# Designing a minibinder against a Janthinobacterium transposase

The target is a transposase from Janthinobacterium, possibly just one domain of it: MEHAIKQETAFAGIETSKLLLKAVLISGGETLCKVLENDLAGYRWLRSWLQKNDVNAMGLRVCMRLDAPYSEVPARVLAGMGMLVCDAQPAQLEAYVRGHGLPGNAAGGAAVLARYCADTRPALWTPPSPAYVELRLWLRRLHAIVAVRKQESARLDAHLQAGQHALHALVRQQIACLDAQIRQHESAILAHVRRHPGLPKPPELAGNYQRIARYTFAASQTGGQ

The starting binder is an 86-residue miniprotein: MSRYSAFGDAKVKLKAKFRPLDDLDDDEDDEEEELDVTASDDRVRLLIDELDDDRVKVFVFIQDEDDDDQDAYQAIVSPEAFKPLS

Computed backbone of the complex, before any changes:
Amino acid sequence: MEHAIKQETAFAGIETSKLLLKAVLISGGETLCKVLENDLAGYRWLRSWLQKNDVNAMGLRVCMRLDAPYSEVPARVLAGMGMLVCDAQPAQLEAYVRGHGLPGNAAGGAAVLARYCADTRPALWTPPSPAYVELRLWLRRLHAIVAVRKQESARLDAHLQAGQHALHALVRQQIACLDAQIRQHESAILAHVRRHPGLPKPPELAGNYQRIARYTFAASQTGGQ
Amino acid sequence: MSRYSAFGDAKVKLKAKFRPLDDLDDDEDDEEEELDVTASDDRVRLLIDELDDDRVKVFVFIQDEDDDDQDAYQAIVSPEAFKPLS
């Protein structure tokens, strides 16, 4: 050990929350930790911290859980700095954690992500296009409107059964408004997909919107599960 | 309320015992450090998350110009610990 230092490829794991970014770096047989803001200032400090520890951000493999919204902005910025951002798929990460005798709640920690990155070298994350991001946002809004309509439909039935005719009429008006919004969102989504051929099928289309899915999507996968 | 939406403009100071956040296995040991921080200091950033009526979680980032580095700290304080600047 003392006479030969093996060259070791550096690896990092990054855990994000709304306010914080925690990074763990494995380099040269050492494990180092840094906590930073989850914003542009923090991302610049991360680059400086890597430099201070003789690690070039360009080409560094960094593993993150990208299934949460607080992770995508940092992932895009770090990829723009030349880091090789890897997406830790939840099922694969959980299997890794169990295979190493760790508790299941360790799966999101930066230290575990760093070790996972070093041991398995997960696939590189390809940032989604702006058109794909917009499609997912439209679908999430459509899902929210449909959920509200379902609740109002149950209230409609209850008011009718109870003989509450004025309330029944008001809920019927609300449902008609929601149905118009649903049609409007579906039309916008179809137009968007036609303008952007070849978009991958987003997970928000599972099961409920087969009409939209049937019209336009490539058979490619879109990231997690 | 879990945010100071105007925190960067706030004229406040805070003196409290803070725990460093840059350790792999920290948490509840005796590493706490008393800091007197001013939100308007351009080397200091305060981020706040309200826990309940009597408790506020504070994250403090302190820039060291000489080392080109930043240190991160956490404390849980009462709202009365924040003092206005004159």
């Amino acid at each position: 050990m003392e006479h030969a230092i093996k060259q070791e490829t550096a690896f990092a794991g990054i855990e994000t929350s709304k306010l914080l970014l925690k990074a763990v770096l494995i380099s040269g047989g050492e494990t180092l930790c840094k906590v930073l803001e989850n914003d542009l200032a923090g991302y610049r400090w991360l680059r400086s911290w890597l430099q201070k520890n003789d690690v070039n951000a360009m080409g560094l493999r960094v593993c993150m859980r990208l299934d949460a919204p607080y992770s995508e902005v940092p992932a895009r910025v770090l990829a723009g700095m030349g880091m090789l951002v890897c997406d830790a798929q939840p099922a694969q990460l959980e299997a890794y954690v169990r295979g190493h005798g760790l508790p299941g709640n360790a799966a999101g920690g930066a230290a575990v992500l760093a070790r996972y990155c070093a041991d398995t070298r997960p696939a590189l994350w390809t940032p989604p296009s702006p058109a794909y991001v917009e499609l997912r946002l439209w679908l999430r809004r459509l899902h929210a409107i449909v959920a509200v309509r379902k609740q109002e439909s149950a209230r409609l039935d209850a008011h009718l059964q109870a003989g509450q005719h004025a309330l029944h009429a008001l809920v019927r008006q609300q449902i008609a408004c929601l149905d118009a919004q649903i049609r409007q969102h579906e039309s916008a989504i179809l137009a968007h997909v036609r303008r952007h051929p070849g978009l991958p099928k987003p997970p928000e289309l599972a099961g409920n919107y087969q009409r939209i899915a049937r019209y336009t999507f490539a058979a490619s996968q879109t990231g997690g599960q | 309320m879990s945010r100071y939406s105007a925190f960067g403009d706030a004229k406040v100071k805070l003196k409290a015992k803070f725990r460093p956040l840059d350790d792999l296995d920290d948490d509840e040991d005796d590493e706490e450090e008393e800091l007197d921080v001013t939100a308007s200091d351009d080397r200091v950033r305060l981020l706040i998350d309200e826990l309940d009526d009597d408790r506020v979680k504070v994250f403090v980032f302190i820039q060291d110009e000489d080392d080109d580095d930043q240190d991160a700290y956490q404390a849980i304080v009462s709202p009365e610990a924040f003092k206005p600047l004159s």

Every structure and binding outcome here is a computer prediction, and none has been measured.

1. Do the binder substitutions Q70W and A72M give the target a stronger partner than the starting design? No, a far weaker one is predicted. In the starting design, Gln70 sits on the binder's fifth strand, where it hydrogen-bonds to the target's Glu37 and Trp45, rests against that tryptophan, and makes a backbone hydrogen bond to Lys34. Nearby, the binder's Ala72 lies against the target's Val35. The mutant has no reliable docked structure, so its contacts are unknown. Both new side chains are larger and may simply not fit.

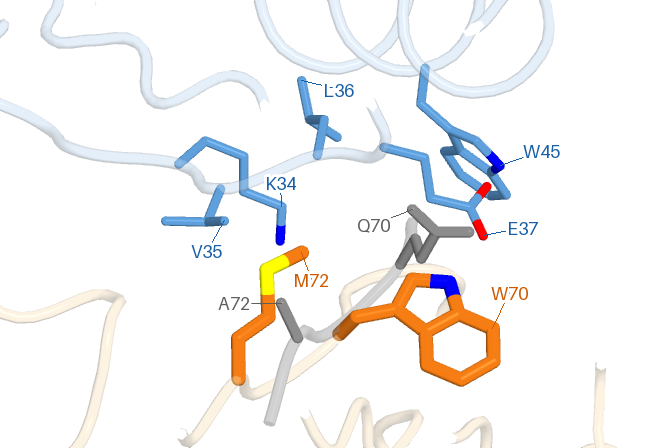
Q70W and A72M beside the target's Lys34, Val35, Leu36, Glu37 and Trp45, with old side chains in gray, new ones in orange and target residues in blue. The close-ups each come from a single predicted structure, whose polar contacts are dashed; only those that persist from model to model count as bonds in the text.

2. Would you expect D23T and E80S to destabilise the complex? No, it is predicted to be stabilised, and this mutant becomes the best design so far. Both positions are in loops. Thr23, like the aspartate before it, only grazes the target's Lys22 and Cys33, and position 80 has no lasting contact either way. The binder sheds some negative charge, but the contacts do not explain the gain.

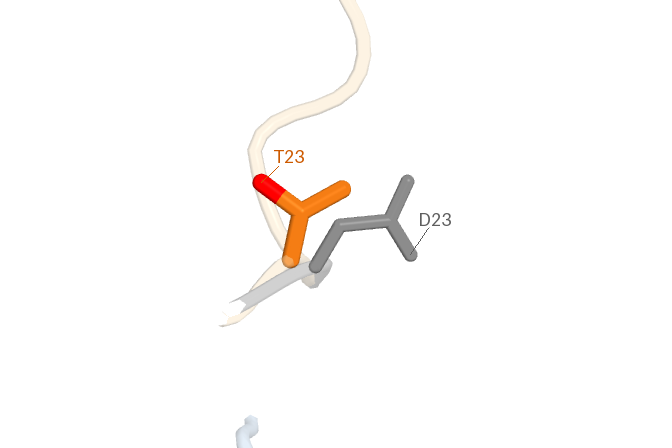
D23T, with no target residue near enough to be drawn.

3. If a mutant with L24V and Q70Y were built, would it beat the best design so far? Probably not; it is predicted to fall far short. In the binder's loop, Leu24 nestles against the target's Val24, Thr31 and Cys33, whereas the shorter valine loses the first of these and touches Leu32 instead. Tyr70 keeps the backbone bond to the target's Lys34 and leans on Lys34, Leu36 and Trp45, but gives up the hydrogen bonds to Glu37 and Trp45. Salt bridges also disappear, from the binder's Asp22 to the target's Lys34 and from the binder's Arg45 to the target's Asp39. The extra packing seems a poor trade for these polar contacts.

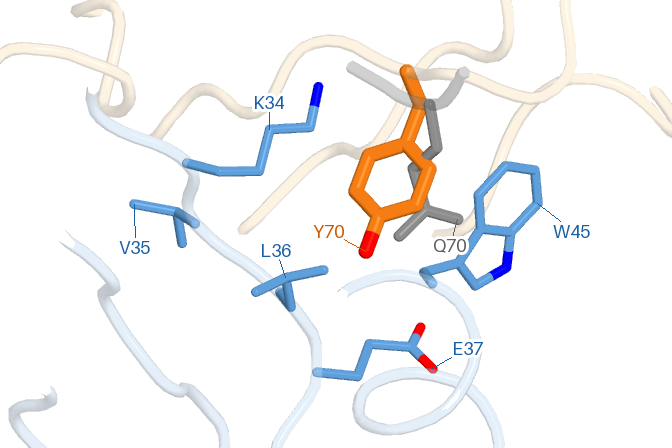
Q70Y with the target's Lys34, Val35, Leu36, Glu37 and Trp45.

4. Were the binder to carry L21Q, L47F, F61R and D71Y, how would it fare? Far worse than the best design so far, by prediction. Phe61, on the fourth strand, covers the target's Leu20, Leu36 and Glu37, and arginine exchanges all that for a salt bridge to Glu37. On the third strand, Phe47 keeps leucine's contact with the target's Glu37 but loses Leu19. The binder's Phe59 also leaves Leu19, while its Arg45 loses Asp39 and its Gln70 loses Glu37. Positions 21 and 71 keep their contacts, and the binder's Asp67 gains a backbone bond to the target's Lys52. Uncovering the target's leucines is a plausible cause of the drop.

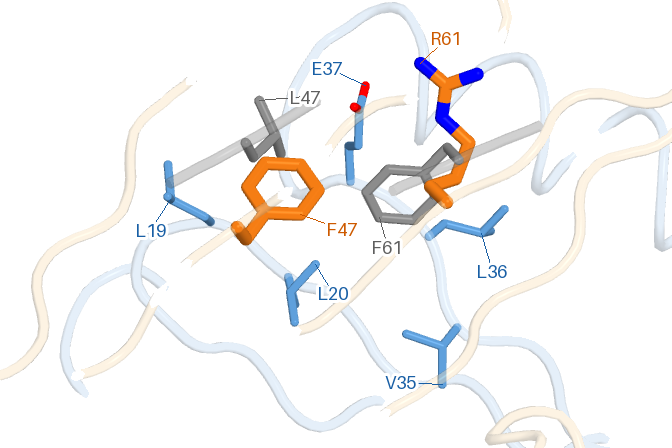
F61R and L47F with the target's Leu19, Leu20, Val35, Leu36 and Glu37.

5. Is the D22S and L24M mutant affinity-enhancing, affinity-reducing or neutral? It is predicted to be affinity-reducing. The binder's Asp22 lies against the target's Lys34, forms a salt bridge with it, and hydrogen-bonds to the backbone of Val35. Serine, short and uncharged, merely brushes Val35. Met24 is hydrophobic like leucine, yet finds no stable contact. The loop appears to lose its grip, though either substitution could be responsible.

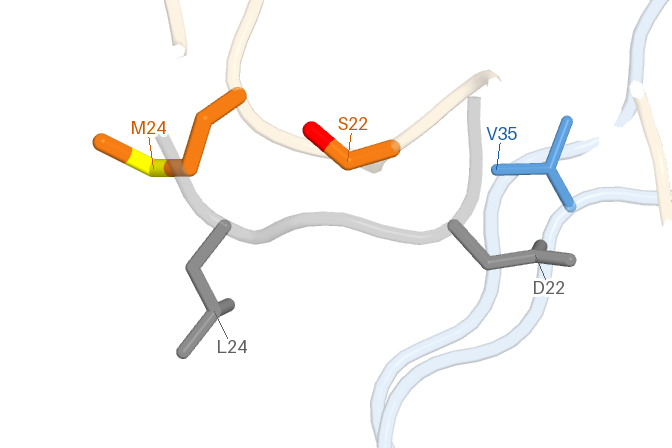
L24M and D22S near the target's Val35, with the old binder laid onto the new pose.

6. Better, worse or a tie: where do F7L, L21I, E32L and T38S land? The prediction is roughly a tie. Ile21 sits against the target's Val35 just as leucine does, which fits a swap between similar hydrophobic side chains. Position 7 in the binder's first helix, 32 in a loop and 38 on the second strand have no persistent contact with the target before or after.

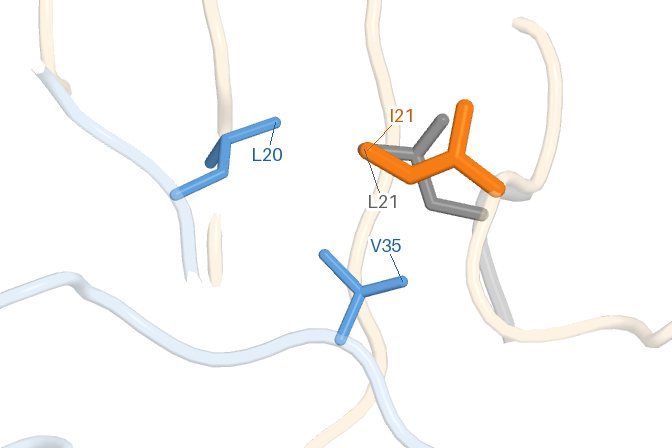
L21I with the target's Leu20 and Val35.

7. Do F7L, T23N, F61V and Q70L give the target a stronger partner than the best design so far? No, the computed partner is far weaker. No trustworthy binding arrangement emerges. Position 7 lies off the interface and Thr23 at its edge, so suspicion falls on the other two. Valine is much smaller than the phenylalanine that covers the target's Leu20 and Leu36, and a leucine side chain cannot make glutamine's hydrogen bonds to Glu37 and Trp45.

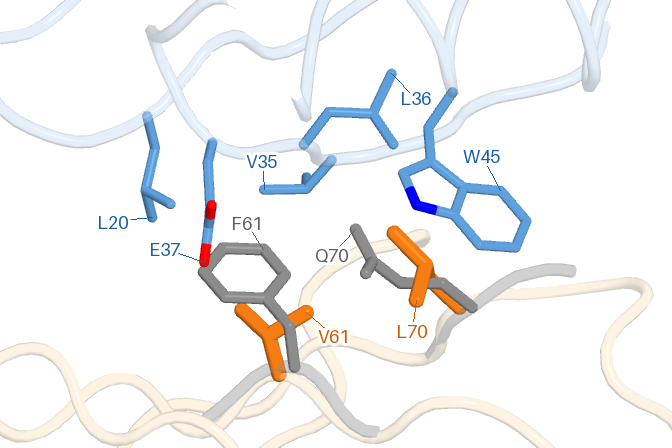
Q70L and F61V with the target's Leu20, Val35, Leu36, Glu37 and Trp45.

8. Would you expect R45K and L47E to destabilise the complex? Yes, it is predicted to be destabilised. The binder's Lys45 preserves arginine's salt bridges to the target's Glu37 and Asp39. Glu47 still touches the target's Leu19, but loses leucine's packing against Glu37 and brings a negative charge close to Asp39. Repulsion from this acidic patch is the likelier explanation, although lysine is not tested alone.

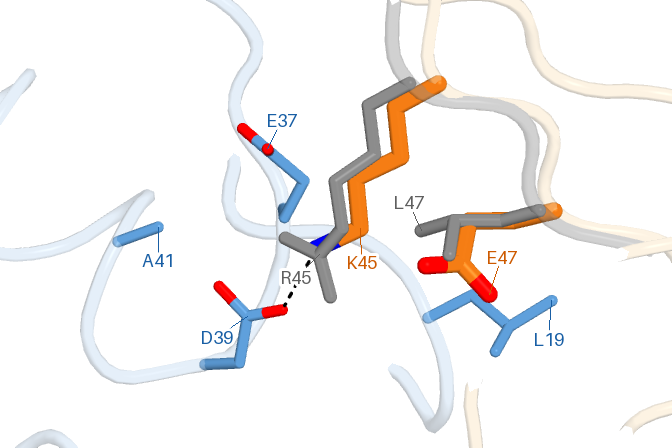
R45K and L47E with the target's Leu19, Glu37, Asp39 and Ala41.

9. Would a mutant with F7L and S78D outbind the best design so far? Probably not; the two are predicted to be about even. Neither the helix position 7 nor the loop position 78 holds on to the target, with the old side chains or the new, so little change is unsurprising.

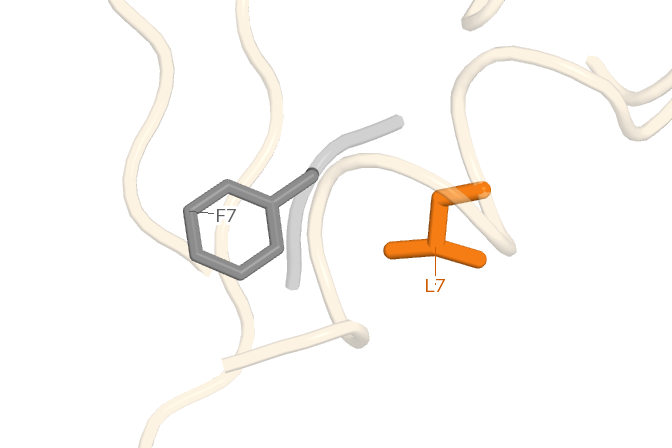
F7L with the old binder laid onto the new pose and no target residue close enough to be drawn.

10. How would the binder fare with F61Q and D68E? It is expected to do far worse than the best design so far. The mutant cannot be placed on the target with confidence. D68E is a conservative change in a loop that only skims the target's Trp45 and Lys52, whereas F61Q puts a polar amide where a ring lay on Leu20 and Leu36. Together with the arginine and valine mutants, this suggests that position 61 needs a large hydrophobic side chain.

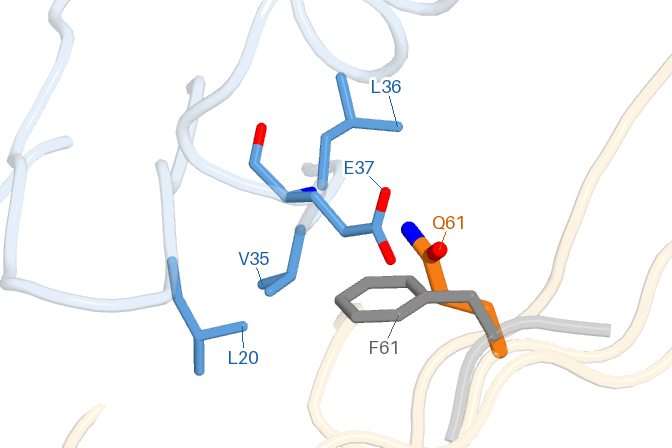
F61Q with the target's Leu20, Val35, Leu36 and Glu37.

11. Do L46I, D49E, D67G and Q70R enhance affinity, reduce it or leave it unchanged? They are predicted to enhance it, making this the best design so far. Arg70 keeps the backbone bond to the target's Lys34 and the packing on Trp45, and replaces glutamine's side-chain hydrogen bonds with a salt bridge to Glu37. Its long stem and charged tip seem well suited to a tryptophan beside a glutamate. The other changes are subtler: Ile46 stays off the target, Glu49 still just brushes its Leu19, and Gly67 now grazes its Trp45. Arginine is the likeliest contributor, but all four substitutions go forward together.

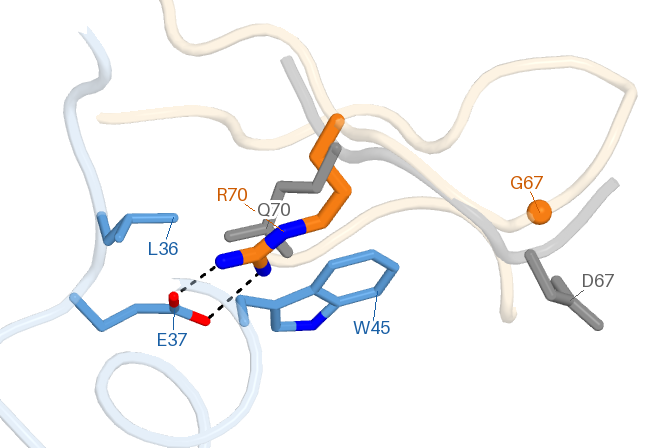
Q70R and D67G with the target's Leu36, Glu37 and Trp45.

12. Is the I48V and R70Q mutant better, worse or tied? Worse, according to the prediction. Gln70 recovers its hydrogen bonds to the target's Glu37 and Trp45 but gives up the salt bridge. Val48, like isoleucine, hardly reaches the target's Leu19, while the binder's neighbouring Leu47 slips off Glu37. This supports a role for Arg70, though I48V could share the blame.

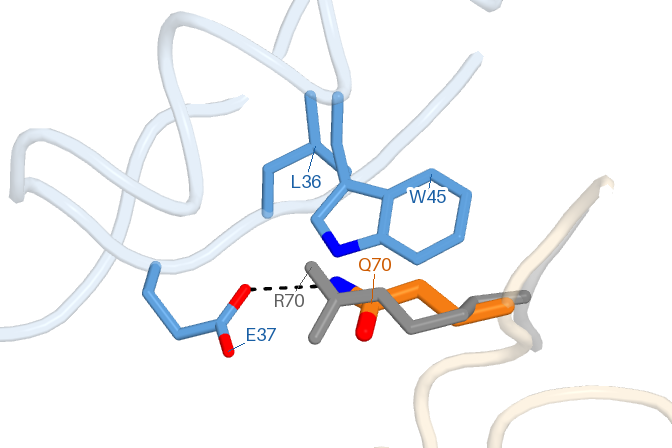
R70Q with the target's Leu36, Glu37 and Trp45.

13. Would L21Y, R45E, I48Q and Q63E make a stronger partner for the target? No, the modelled partner is far weaker than the best design so far. The binder's Arg45 bridges to the target's Glu37 and Asp39, and glutamate replaces that attraction with a like charge beside Glu37. This reversal is the most obvious suspect. Tyr21 adds the target's Leu20 to its contact with Val35, Glu63 still rests on Trp45, and Gln48 remains marginal. The binder's Asp22 and Phe61 now pack against the target's Val35, but Asp22 loses its hydrogen bond to that residue's backbone.

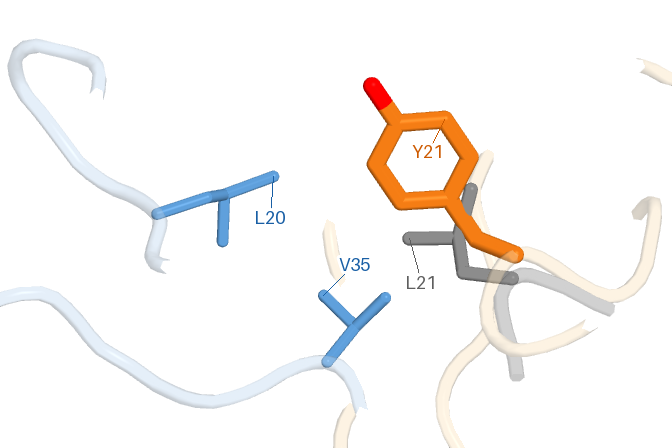
L21Y with the target's Leu20 and Val35.

14. Would you expect Y4F, L21I, A39S and R70Q to destabilise the complex? Yes, a less stable complex is predicted. In the binder's helix, Tyr4 scarcely meets the target's Leu19, while phenylalanine settles against both Lys18 and Leu19. Ile21 keeps its contact with the target's Val35, and Ser39 stays clear of the interface. Gln70 again trades the salt bridge with the target's Glu37 for hydrogen bonds. Both mutants that restore glutamine fall behind, which strengthens the case for arginine.

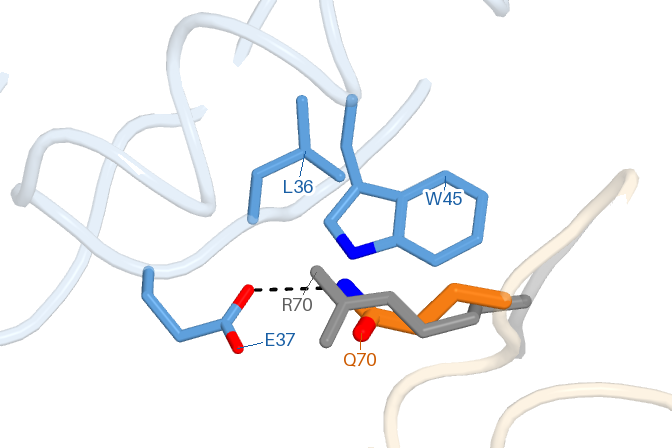
R70Q beside the target's Leu36, Glu37 and Trp45.

15. Would a binder with F59Y and D68T beat the best design so far? Probably not; they are predicted to be about even, and the substitutions are not kept. On the fourth strand, Tyr59 covers the target's Leu19 and Leu20 as phenylalanine does, presumably because the ring is retained. Thr68 stays at the fringe of the target's Trp45 and Lys52. The binder's Asp64 gains a salt bridge to Lys52, with no clear overall benefit.

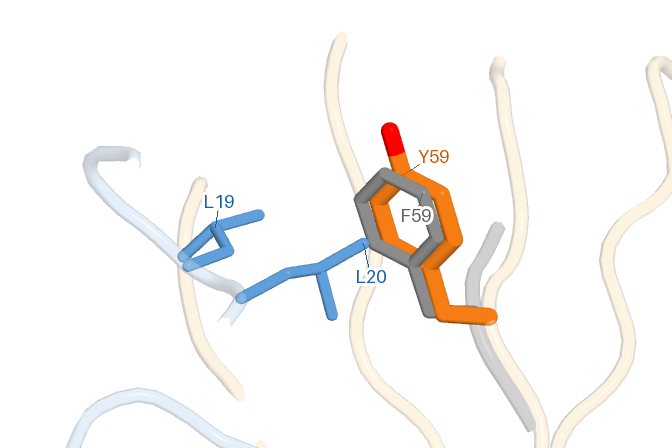
F59Y with the target's Leu19 and Leu20.

The best design overall is mutant 11, which carries D23T, L46I, D49E, D67G, Q70R and E80S. It is predicted to bind better than the starting design, with a confidently modelled interface.

Its sequence is: MSRYSAFGDAKVKLKAKFRPLDTLDDDEDDEEEELDVTASDDRVRILIEELDDDRVKVFVFIQDEDGDDRDAYQAIVSPSAFKPLS

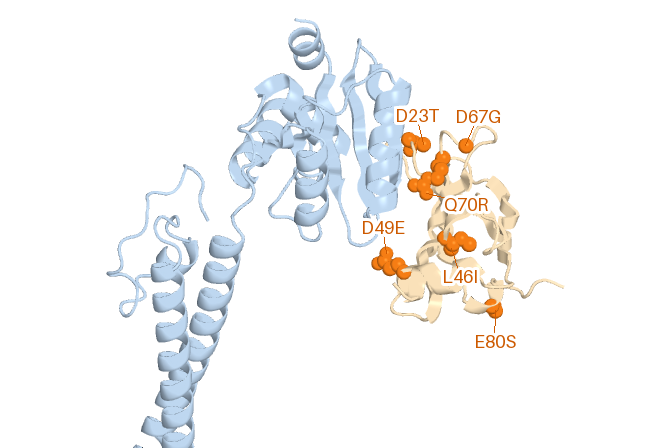
The whole final complex, with the target in pale blue, the binder in pale orange and side chains that differ from the start as orange spheres.

What does this target want from a binder? Every mutant combines substitutions, so the lessons for single positions are inferences. The predictions favor hydrophobic cover for the target's Leu19, Leu20 and Leu36, supplied by the binder's Phe61, Leu47 and a phenylalanine or tyrosine at 59. They also favor positive charge facing the target's Glu37 and Asp39, supplied by the binder's Arg45 and Arg70. Arg70 additionally bonds through its backbone to the target's Lys34 and, with Gln63, rests against the target's Trp45.

In the binder's loops, the favored arrangement has leucine or isoleucine at 21 against the target's Val35, Asp22 paired with Lys34, and Leu24 against Val24, Thr31 and Cys33. In the final model, the binder's Thr23 also makes a backbone hydrogen bond to the target's Lys22, its Asp69 bridges to Lys34 and Lys52, and its small Ala72 lies against Val35.

The predictions argue against acidic side chains at binder positions 45 and 47, small or polar ones at 61, aromatic or purely hydrophobic ones at 70, and disturbing Asp22 and Leu24. Binder positions away from the interface, such as 7, 32, 38 and 78, appear to tolerate change.